Substitutions in an antibody Fv against a bacterial multi-ubiquitin domain-containing protein

Target sequence: MNVEAKQSDHGAAVAELAGQKFFINIEGQEYLWNKPTITVQEIRQLGNLPTDMPVVCEDVEGRERTLAEDEIVTIKPGHRHGRAPKYKRG

Starting Fv: VH: QVQLVQSGAEVKKPGSSVKVSCKASGGSFSNFAIGWVRQAPGQGLEWMGVILPLNGETDYPQRFQGRVTITADESTATAYMELRSLRSDDTAVYYCARGNGPSVEPVIYLYWGQGTLVTVSS VL: DIQMTQSPSSLSASVGDRVTITCRASDMIGMYLNWYQHKPGEAPKLLIYSADSLFTGVPSRFSGSGSGTDFTLTINNLQPEDFATYYCQQFYSSPTSFGGGTKVEIK

The two are predicted to dock like this:
């Protein structure tokens, strides 16, 4: 799945129909989103993340935290998201 | 399940203060903003302020600035709202509500306490 | 500060009806708008967040639409349990603010 497929349209026409555009970073890739908020499950679906792994968020200062499963994320520029590793590399 | 349980109803005299508690359970406390909203008889909902327990950050509407103090105790997962210099028009049901994440702005209130009636009369 | 104006202030409808409630912001708020249901003696409940997102557990007969300044809550197939007051809330800027409410009465 690519970012354009998520919008179902191309370029400026999609932006006009959806209103405000938002971008969310998932594992290094930027995805277009059409709402100011996104759920943890939507992050998994959009980024094709495993359903059995927690999702983490890294803020602009590099601080990492695990998102609560019931959290509704307000999209913020510079925040990055991804799967938690099964183990940490020492 | 996220649940918010508030302290019981209070009857107060004008000029006094009230402090309402809101105990959260069923999830992380520190990373979710806790807001306070009241409803006076026959009126709509009125926002009073919000705290993020993680860092103690607060935000208040100007009309309550100086009269309301919102605090949180992470060890007991409890938020508090104190309203000082009470007047008869402060009679209302006071609700706490848990936000959608770790921000005092913008906030979507997902889960609400049962409400606390505060009656201010002479 | 951003004021929210709800319309109508009250309405009466029959079970099975489709009802619409509107909310207008005094300034552009994008999609930063929520809808709550409030019944006497109960806590408010979130219905719709971010203009059109249905909150978990809310029946699909509720829907939201709009962007910018004009927003609508629609209840299809009105049920007896939908008797309540409905509030919009902008969460675009502090202080957050609620509309004046729309009381829905079931005939």
């Amino acid at each position: 799945m690519n970012v354009e497929a998520k919008q179902s349209d191309h370029g400026a026409a999609v932006a006009e129909l959806a209103g405000q555009k938002f971008f969310i970073n998932i594992e290094g890739q930027e995805y277009l989103w059409n709402k100011p908020t996104i759920t943890v499950q939507e992050i998994r679906q959009l980024g094709n993340l495993p359903t059995d792994m927690p999702v983490v968020c890294e803020d602009v200062e590099g601080r990492e935290r695990t998102l609560a499963e019931d959290e509704i994320v307000t999209i913020k520029p510079g925040h990055r998201h991804g799967r938690a590793p099964k183990y940490k590399r020492g | 399940q996220v649940q918010l349980v508030q302290s019981g109803a209070e009857v107060k005299k004008p000029g006094s203060s009230v402090k309402v508690s809101c105990k959260a359970s069923g999830g992380s406390f520190s990373n979710f903003a806790i807001g306070w909203v009241r409803q006076a008889p026959g009126q709509g909902l009125e926002w009073m302020g919000v705290i993020l327990p993680l860092n103690g950050e607060t935000d208040y509407p100007q009309r309550f600035q100086g009269r309301v103090t919102i605090t949180a105790d992470e060890s007991t997962a409890t938020a508090y709202m104190e309203l000082r210099s009470l007047r008869s028009d402060d009679t209302a049901v006071y609700y706490c509500a848990r936000g959608n994440g770790p921000s005092v702005e913008p906030v979507i209130y997902l889960y609400w306490g049962q409400g606390t009636l505060v009656t201010v009369s002479s | 500060d951003i004021q929210m104006t709800q319309s109508p202030s009250s309405l009466s409808a029959s079970v099975g009806d489709r009802v619409t409630i509107t909310c207008r912001a005094s300034d552009m708020i994008g999609m930063y708008l929520n809808w709550y249901q409030h019944k006497p003696g109960e806590a408010p409940k979130l219905l719709i967040y971010s203009a059109d997102s249905l909150f978990t557990g809310v029946p699909s007969r509720f829907s939201g639409s709009g962007s910018g300044t004009d927003f609508t809550l629609t209840i299809n197939n009105l049920q007896p349990e939908d008797f309540a007051t409905y509030y919009c809330q902008q969460f675009y800027s502090s202080p957050t603010s609620f509309g004046g409410g729309t009381k829905v009465e079931i005939k």

The site spanned strand residues of the target, including Phe22, Thr37, Arg65, Ile72 and Thr74, and loop residues, including Lys35, Pro36, Asp70 and Lys76. In the starting model, CDR-H3 lay along Ile72 and Thr74, while CDR-L1 and CDR-L2 met Lys35 and Pro36. Salt bridges joined heavy-chain Arg98 to target Asp70 and light-chain Asp52 to target Lys35.

All structures were modeled, so every effect on binding is a prediction rather than a measurement. Each mutant was built from and compared with the incumbent, the best design up to that point. Antibody numbering is sequential along each chain.

1. Aspartate in place of heavy-chain Asn31 left predicted affinity about level. This CDR-H1 asparagine had only grazed target Arg65. The Fv adopted a different pose, in which the aspartate found no steady partner.

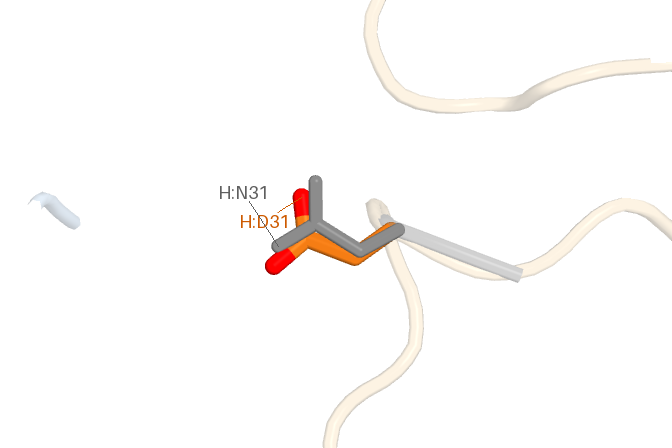
Aspartate in place of heavy-chain Asn31, with no target residue near enough to draw; close-ups show old side chains gray, new ones orange and target residues blue. Dashes in these pictures mark polar contacts in a single prediction; some don't hold up in repeat predictions, and the text doesn't count them.

2. With tyrosine in place of light-chain Met31, predicted binding was weaker. Both CDR-L1 side chains rested against target Lys35 and Pro36, and heavy-chain Tyr111 even gained a hydrogen bond to target Asp70. The contacts did not explain the decline, though a rigid ring may fit less well than flexible methionine.

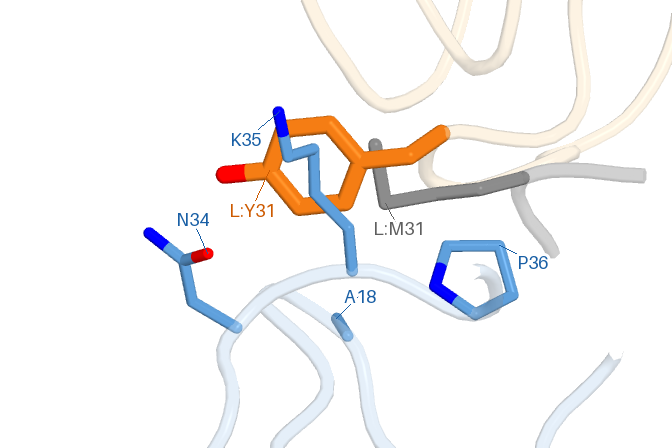
Tyrosine in place of light-chain Met31, near target Lys35 and Pro36.

3. Arginine in place of heavy-chain Phe32 ranked about even with the incumbent. The CDR-H1 ring had lain against target Ala68 and Glu71. In a different pose, the arginine formed a salt bridge with target Glu58 but sat near target Arg80, so attraction and repulsion may have offset each other.

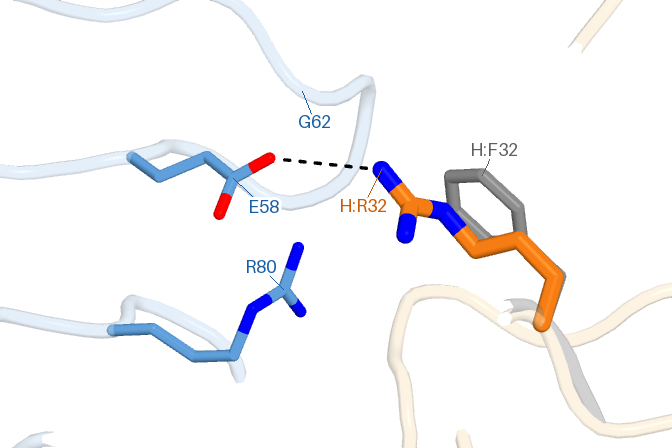
Arginine in place of heavy-chain Phe32, with target Glu58 and Arg80.

4. Predicted affinity fell sharply with arginine in place of light-chain Ser50. The CDR-L2 serine had nestled against target Pro36 and hydrogen-bonded to Thr37, whereas the mutant could not be placed reliably. A long, positive side chain probably suited neither the tight space nor the nearby target Lys35.

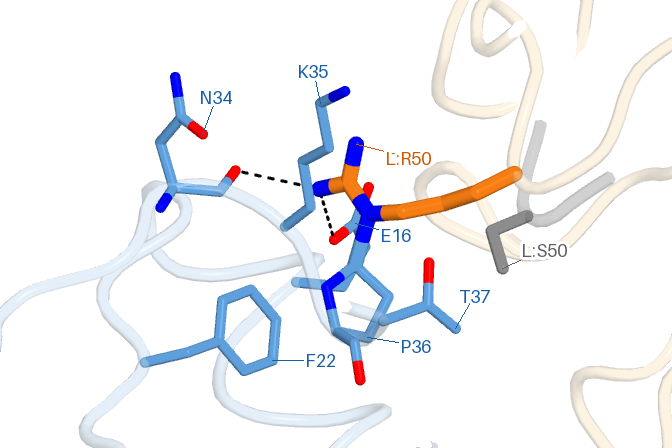
Arginine in place of light-chain Ser50, among target Lys35, Pro36 and Thr37.

5. Tyrosine in place of heavy-chain Asn100 was disfavored by the calculation. This CDR-H3 asparagine had lain against target Ile72, hydrogen-bonding to its backbone through both main chain and side chain, and had also bonded to Thr74. The tyrosine met target Val60 and Gly78 in another pose, suggesting that a ring could not replace the compact amide.

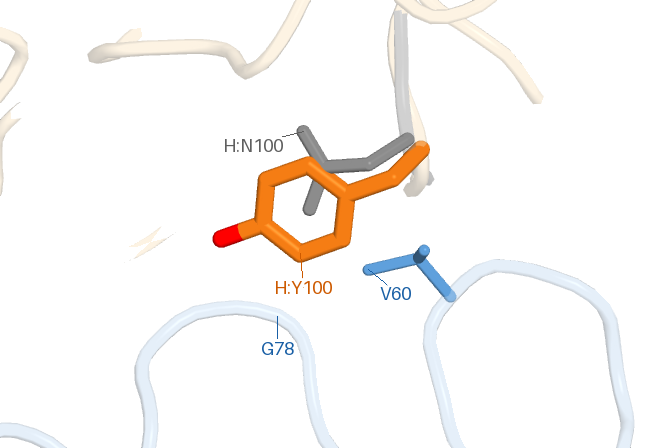
Tyrosine in place of heavy-chain Asn100, beside target Val60 and Gly78.

6. Arginine in place of light-chain Tyr32 ranked far lower. The CDR-L1 tyrosine had covered target Phe22 and Pro36, and no dependable pose emerged without it. That nonpolar patch likely offered a charged group little in return for shedding its water.

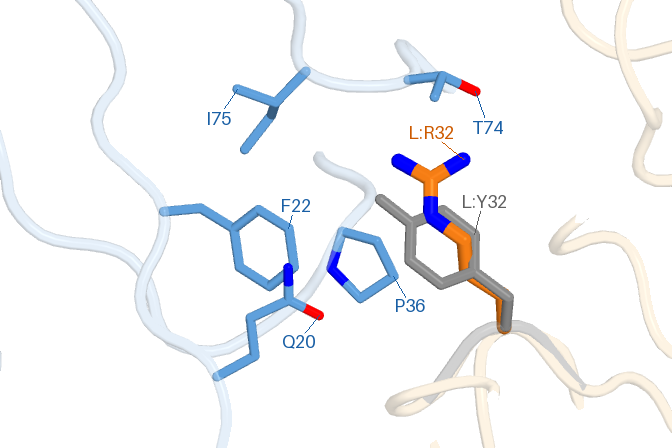
Arginine in place of light-chain Tyr32, overlaid on the earlier pose near target Phe22 and Pro36.

7. For valine in place of heavy-chain Ser103, predicted affinity was lower. The CDR-H3 serine had sat at the edge of contact with target Lys76; the valine, in a changed pose, merely brushed target Gly28. A nonpolar group may have been a poor neighbor for the lysine's charge.

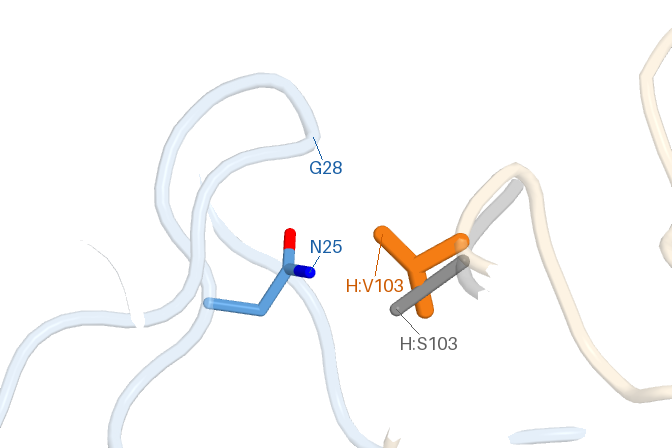
Valine in place of heavy-chain Ser103, near target Asn25 and Gly28.

8. Proline in place of light-chain Ser50 made little difference to predicted binding. It lacked the serine's hydrogen bond to target Thr37 but fitted against Lys35 and Pro36, while light-chain Phe55 lost touch with target Ile72. The hydrogen bond appeared dispensable when the residue stayed compact.

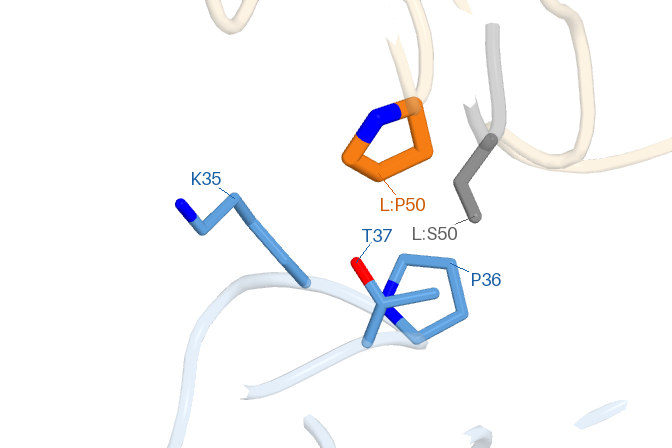
Proline in place of light-chain Ser50, with target Lys35, Pro36 and Thr37.

9. The calculation was largely indifferent to glycine in place of heavy-chain Tyr111. The CDR-H3 tyrosine had only skimmed target Asp70, and the glycine made no lasting contact. The pose changed, however, so this was weak evidence that the ring was expendable.

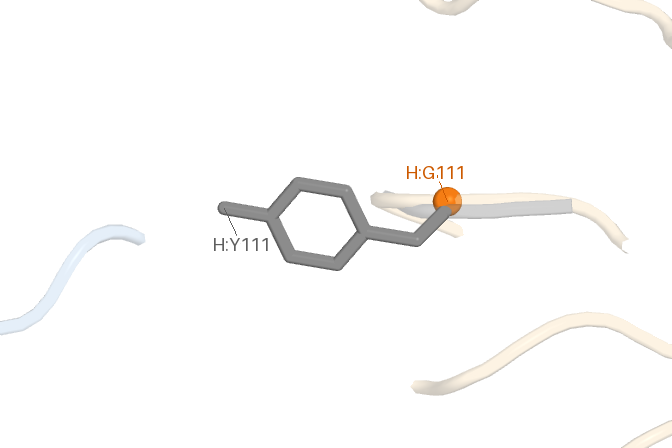
Glycine in place of heavy-chain Tyr111, with no target residue close enough to show.

10. With asparagine in place of light-chain Ser50, predicted affinity held roughly steady. The amide kept the hydrogen bond to target Thr37 and pressed against both Pro36 and Thr37, though light-chain Met31 slipped off Pro36. A modestly larger, neutral residue seemed to fit without adding anything.

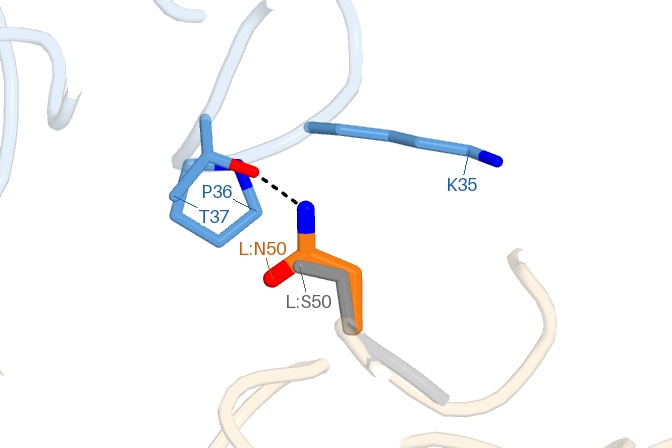
Asparagine in place of light-chain Ser50, against target Pro36 and Thr37.

11. Leucine in place of heavy-chain Ser103 weakened predicted binding. The serine's light touch on target Lys76 gave way to a model with no trustworthy pose. Together with valine, this suggested that hydrophobic bulk was unwelcome here.

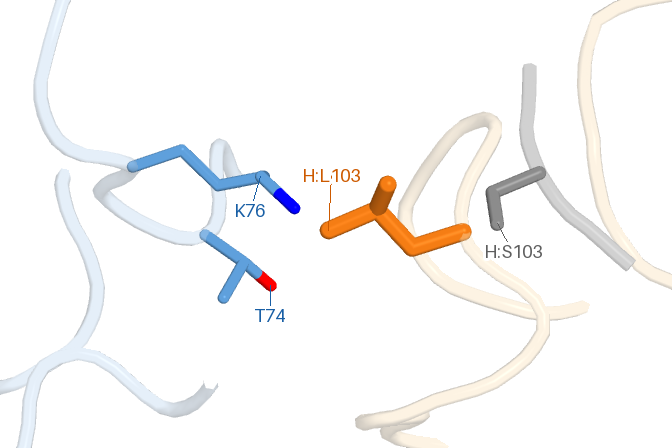
Leucine in place of heavy-chain Ser103, near target Thr74 and Lys76.

12. Isoleucine in place of heavy-chain Leu110 ranked much the same as the incumbent. Either isomer leaned on target Ile72 from CDR-H3, and the mutant added a hydrogen bond from heavy-chain Tyr111 to target Asp70. Hydrophobic contact apparently mattered more than where the side chain branched.

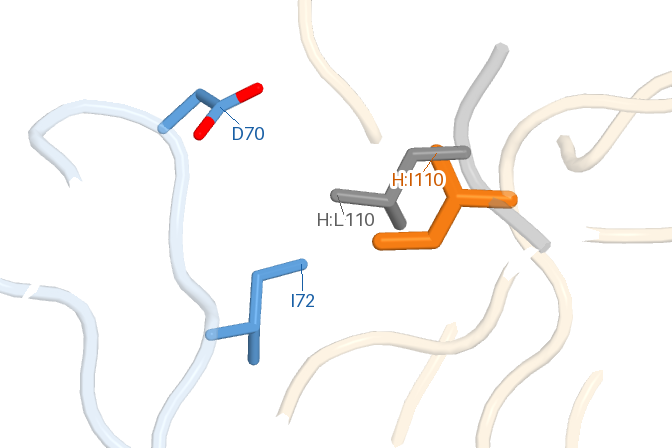
Isoleucine in place of heavy-chain Leu110, with target Asp70 and Ile72.

13. Predicted affinity rose with tyrosine in place of light-chain Phe55, and this mutant became the incumbent. The CDR-L2 ring stayed on target Ile72 while the pose shifted. In the heavy chain, Asn31 settled against target Arg65 and Tyr111 hydrogen-bonded to Asp70, but Phe32 left Ala68, Arg98 lost its salt bridge and Asn100 lost its main-chain bond to Ile72. This mixed exchange gave no clear reason for the gain.

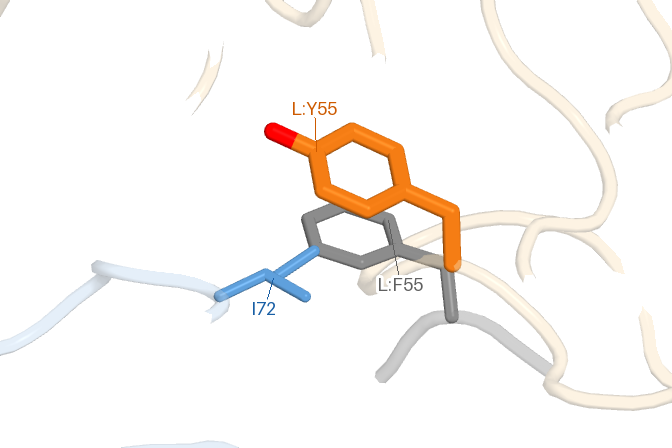
Tyrosine in place of light-chain Phe55, beside target Ile72.

14. Aspartate in place of heavy-chain Asn31, tried on the new incumbent, ranked lower. Like the asparagine it now lay against target Arg65, but the pose shifted and no salt bridge formed. On neither background did the negative charge pair with the arginine, and closer contact here may have made its desolvation more costly.

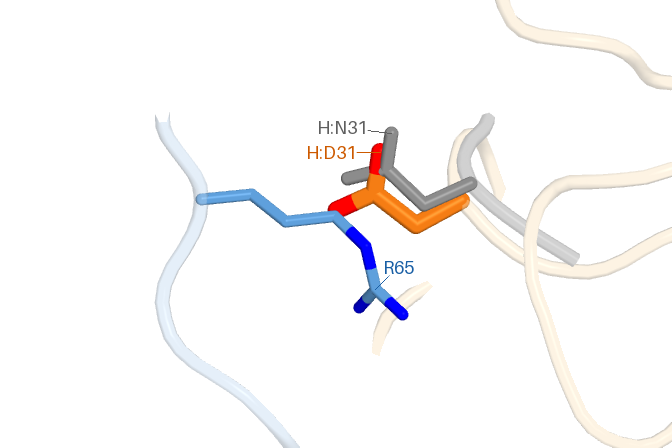
Aspartate in place of heavy-chain Asn31, next to target Arg65.

15. Predicted binding was much weaker with leucine in place of heavy-chain Asn100. The asparagine had hydrogen-bonded to target Thr74 and the Ile72 backbone, and the mutant yielded no reliable pose. Leucine is similar in size but has no polar side-chain atoms, so, as with tyrosine, losing the amide was the likely cause.

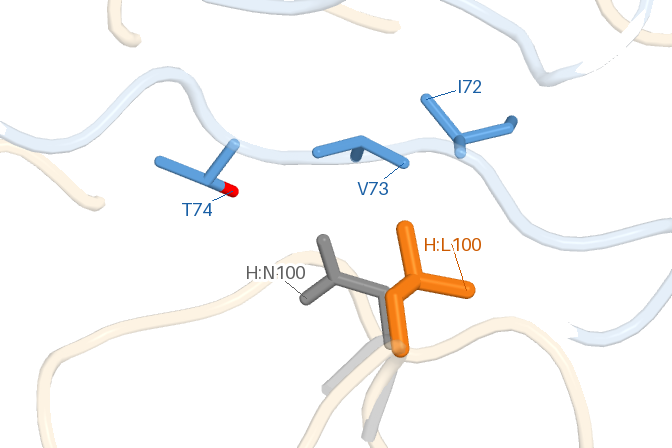
Leucine in place of heavy-chain Asn100, along target Ile72, Val73 and Thr74.

16. Aspartate in place of heavy-chain Ser103 was favored by the calculation and was carried forward. Where serine had hardly reached target Lys76, the aspartate lay against it and formed a salt bridge. Charge pairing plausibly supplied what valine and leucine could not.

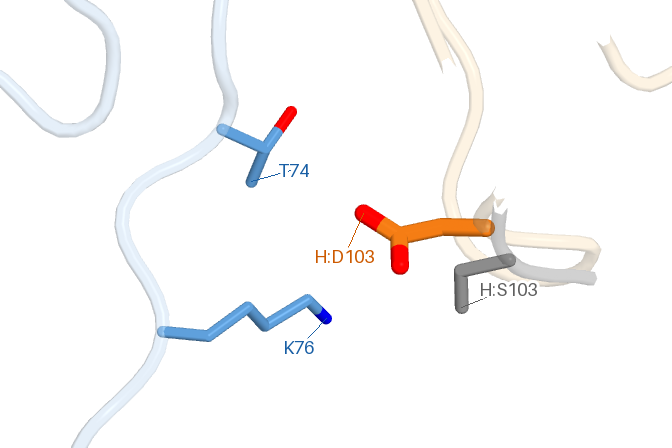
Aspartate in place of heavy-chain Ser103, with target Thr74 and Lys76.

17. Alanine in place of light-chain Tyr55 left predicted affinity essentially unchanged, and tyrosine was retained. The contact with target Ile72 disappeared, as did the packing of heavy-chain Asn31 on target Arg65 and heavy-chain Asp103 on target Lys76. The ring thus seemed inessential, making it doubtful that its own packing explained the earlier gain.

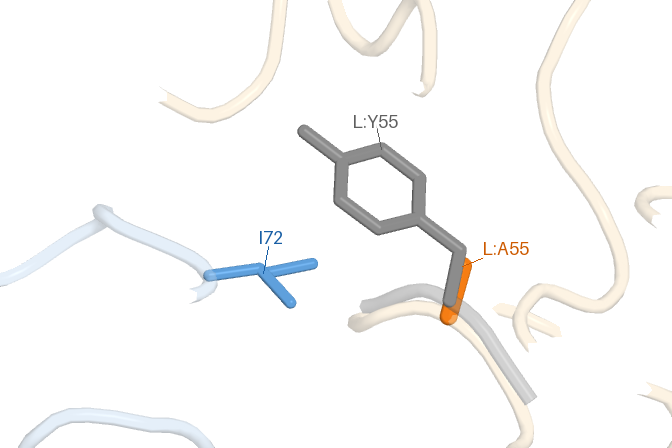
Alanine in place of light-chain Tyr55, near target Ile72.

18. With aspartate in place of light-chain Phe91, predicted affinity was higher, and the substitution was kept. The CDR-L3 ring had rested on target Thr37, whereas the aspartate had no steady target contact. Packing was also lost between heavy-chain Asn31 and target Arg65, heavy-chain Asp103 and target Lys76, and light-chain Tyr32 and target Phe22. These losses did not account for the improvement.

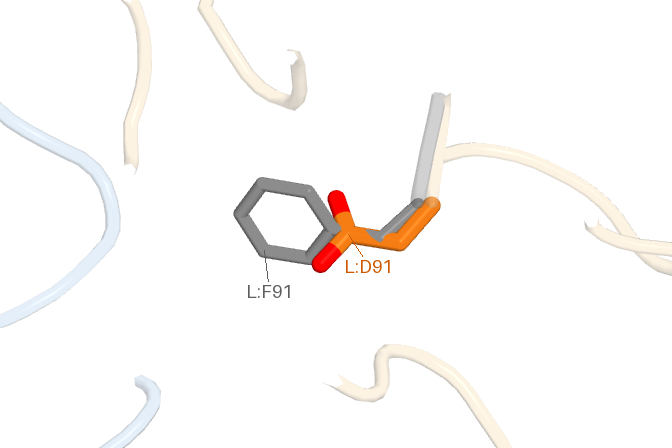
Aspartate in place of light-chain Phe91, with no target residue within drawing range.

The best design combined heavy-chain Asp103 with light-chain Tyr55 and Asp91, and it ranked far higher than the starting Fv. Its confidently modeled interface included the Asp103 salt bridge and the heavy-chain Phe32, Arg98 and Asn100 contacts that had lapsed when Tyr55 was introduced.

Final Fv: VH: QVQLVQSGAEVKKPGSSVKVSCKASGGSFSNFAIGWVRQAPGQGLEWMGVILPLNGETDYPQRFQGRVTITADESTATAYMELRSLRSDDTAVYYCARGNGPDVEPVIYLYWGQGTLVTVSS VL: DIQMTQSPSSLSASVGDRVTITCRASDMIGMYLNWYQHKPGEAPKLLIYSADSLYTGVPSRFSGSGSGTDFTLTINNLQPEDFATYYCQQDYSSPTSFGGGTKVEIK

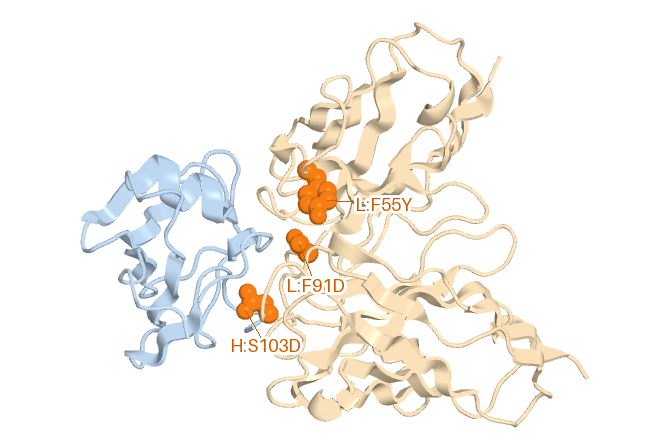
The final complex, with the target pale blue, the Fv pale orange and the substituted side chains as orange spheres.

Overall, the predictions favored an interface centered on target Ile72 and Thr74, held by the amide of heavy-chain Asn100 and flanked by a hydrophobic residue, leucine or isoleucine, at heavy-chain 110. Around target Pro36 they favored the ring of light-chain Tyr32, methionine over tyrosine at light-chain 31, and a compact, uncharged residue at light-chain 50. Target Lys76 was best met by aspartate at heavy-chain 103, and the final model kept the salt bridges from heavy-chain Arg98 to target Asp70 and light-chain Asp52 to target Lys35. Light-chain Tyr55 and Asp91 were preferred to the original phenylalanines for unclear reasons, although alanine served about as well at 55. The changes to avoid, on these predictions, were arginine at light-chain 32 or 50, leucine or tyrosine at heavy-chain 100, hydrophobic side chains at heavy-chain 103, and aspartate at heavy-chain 31.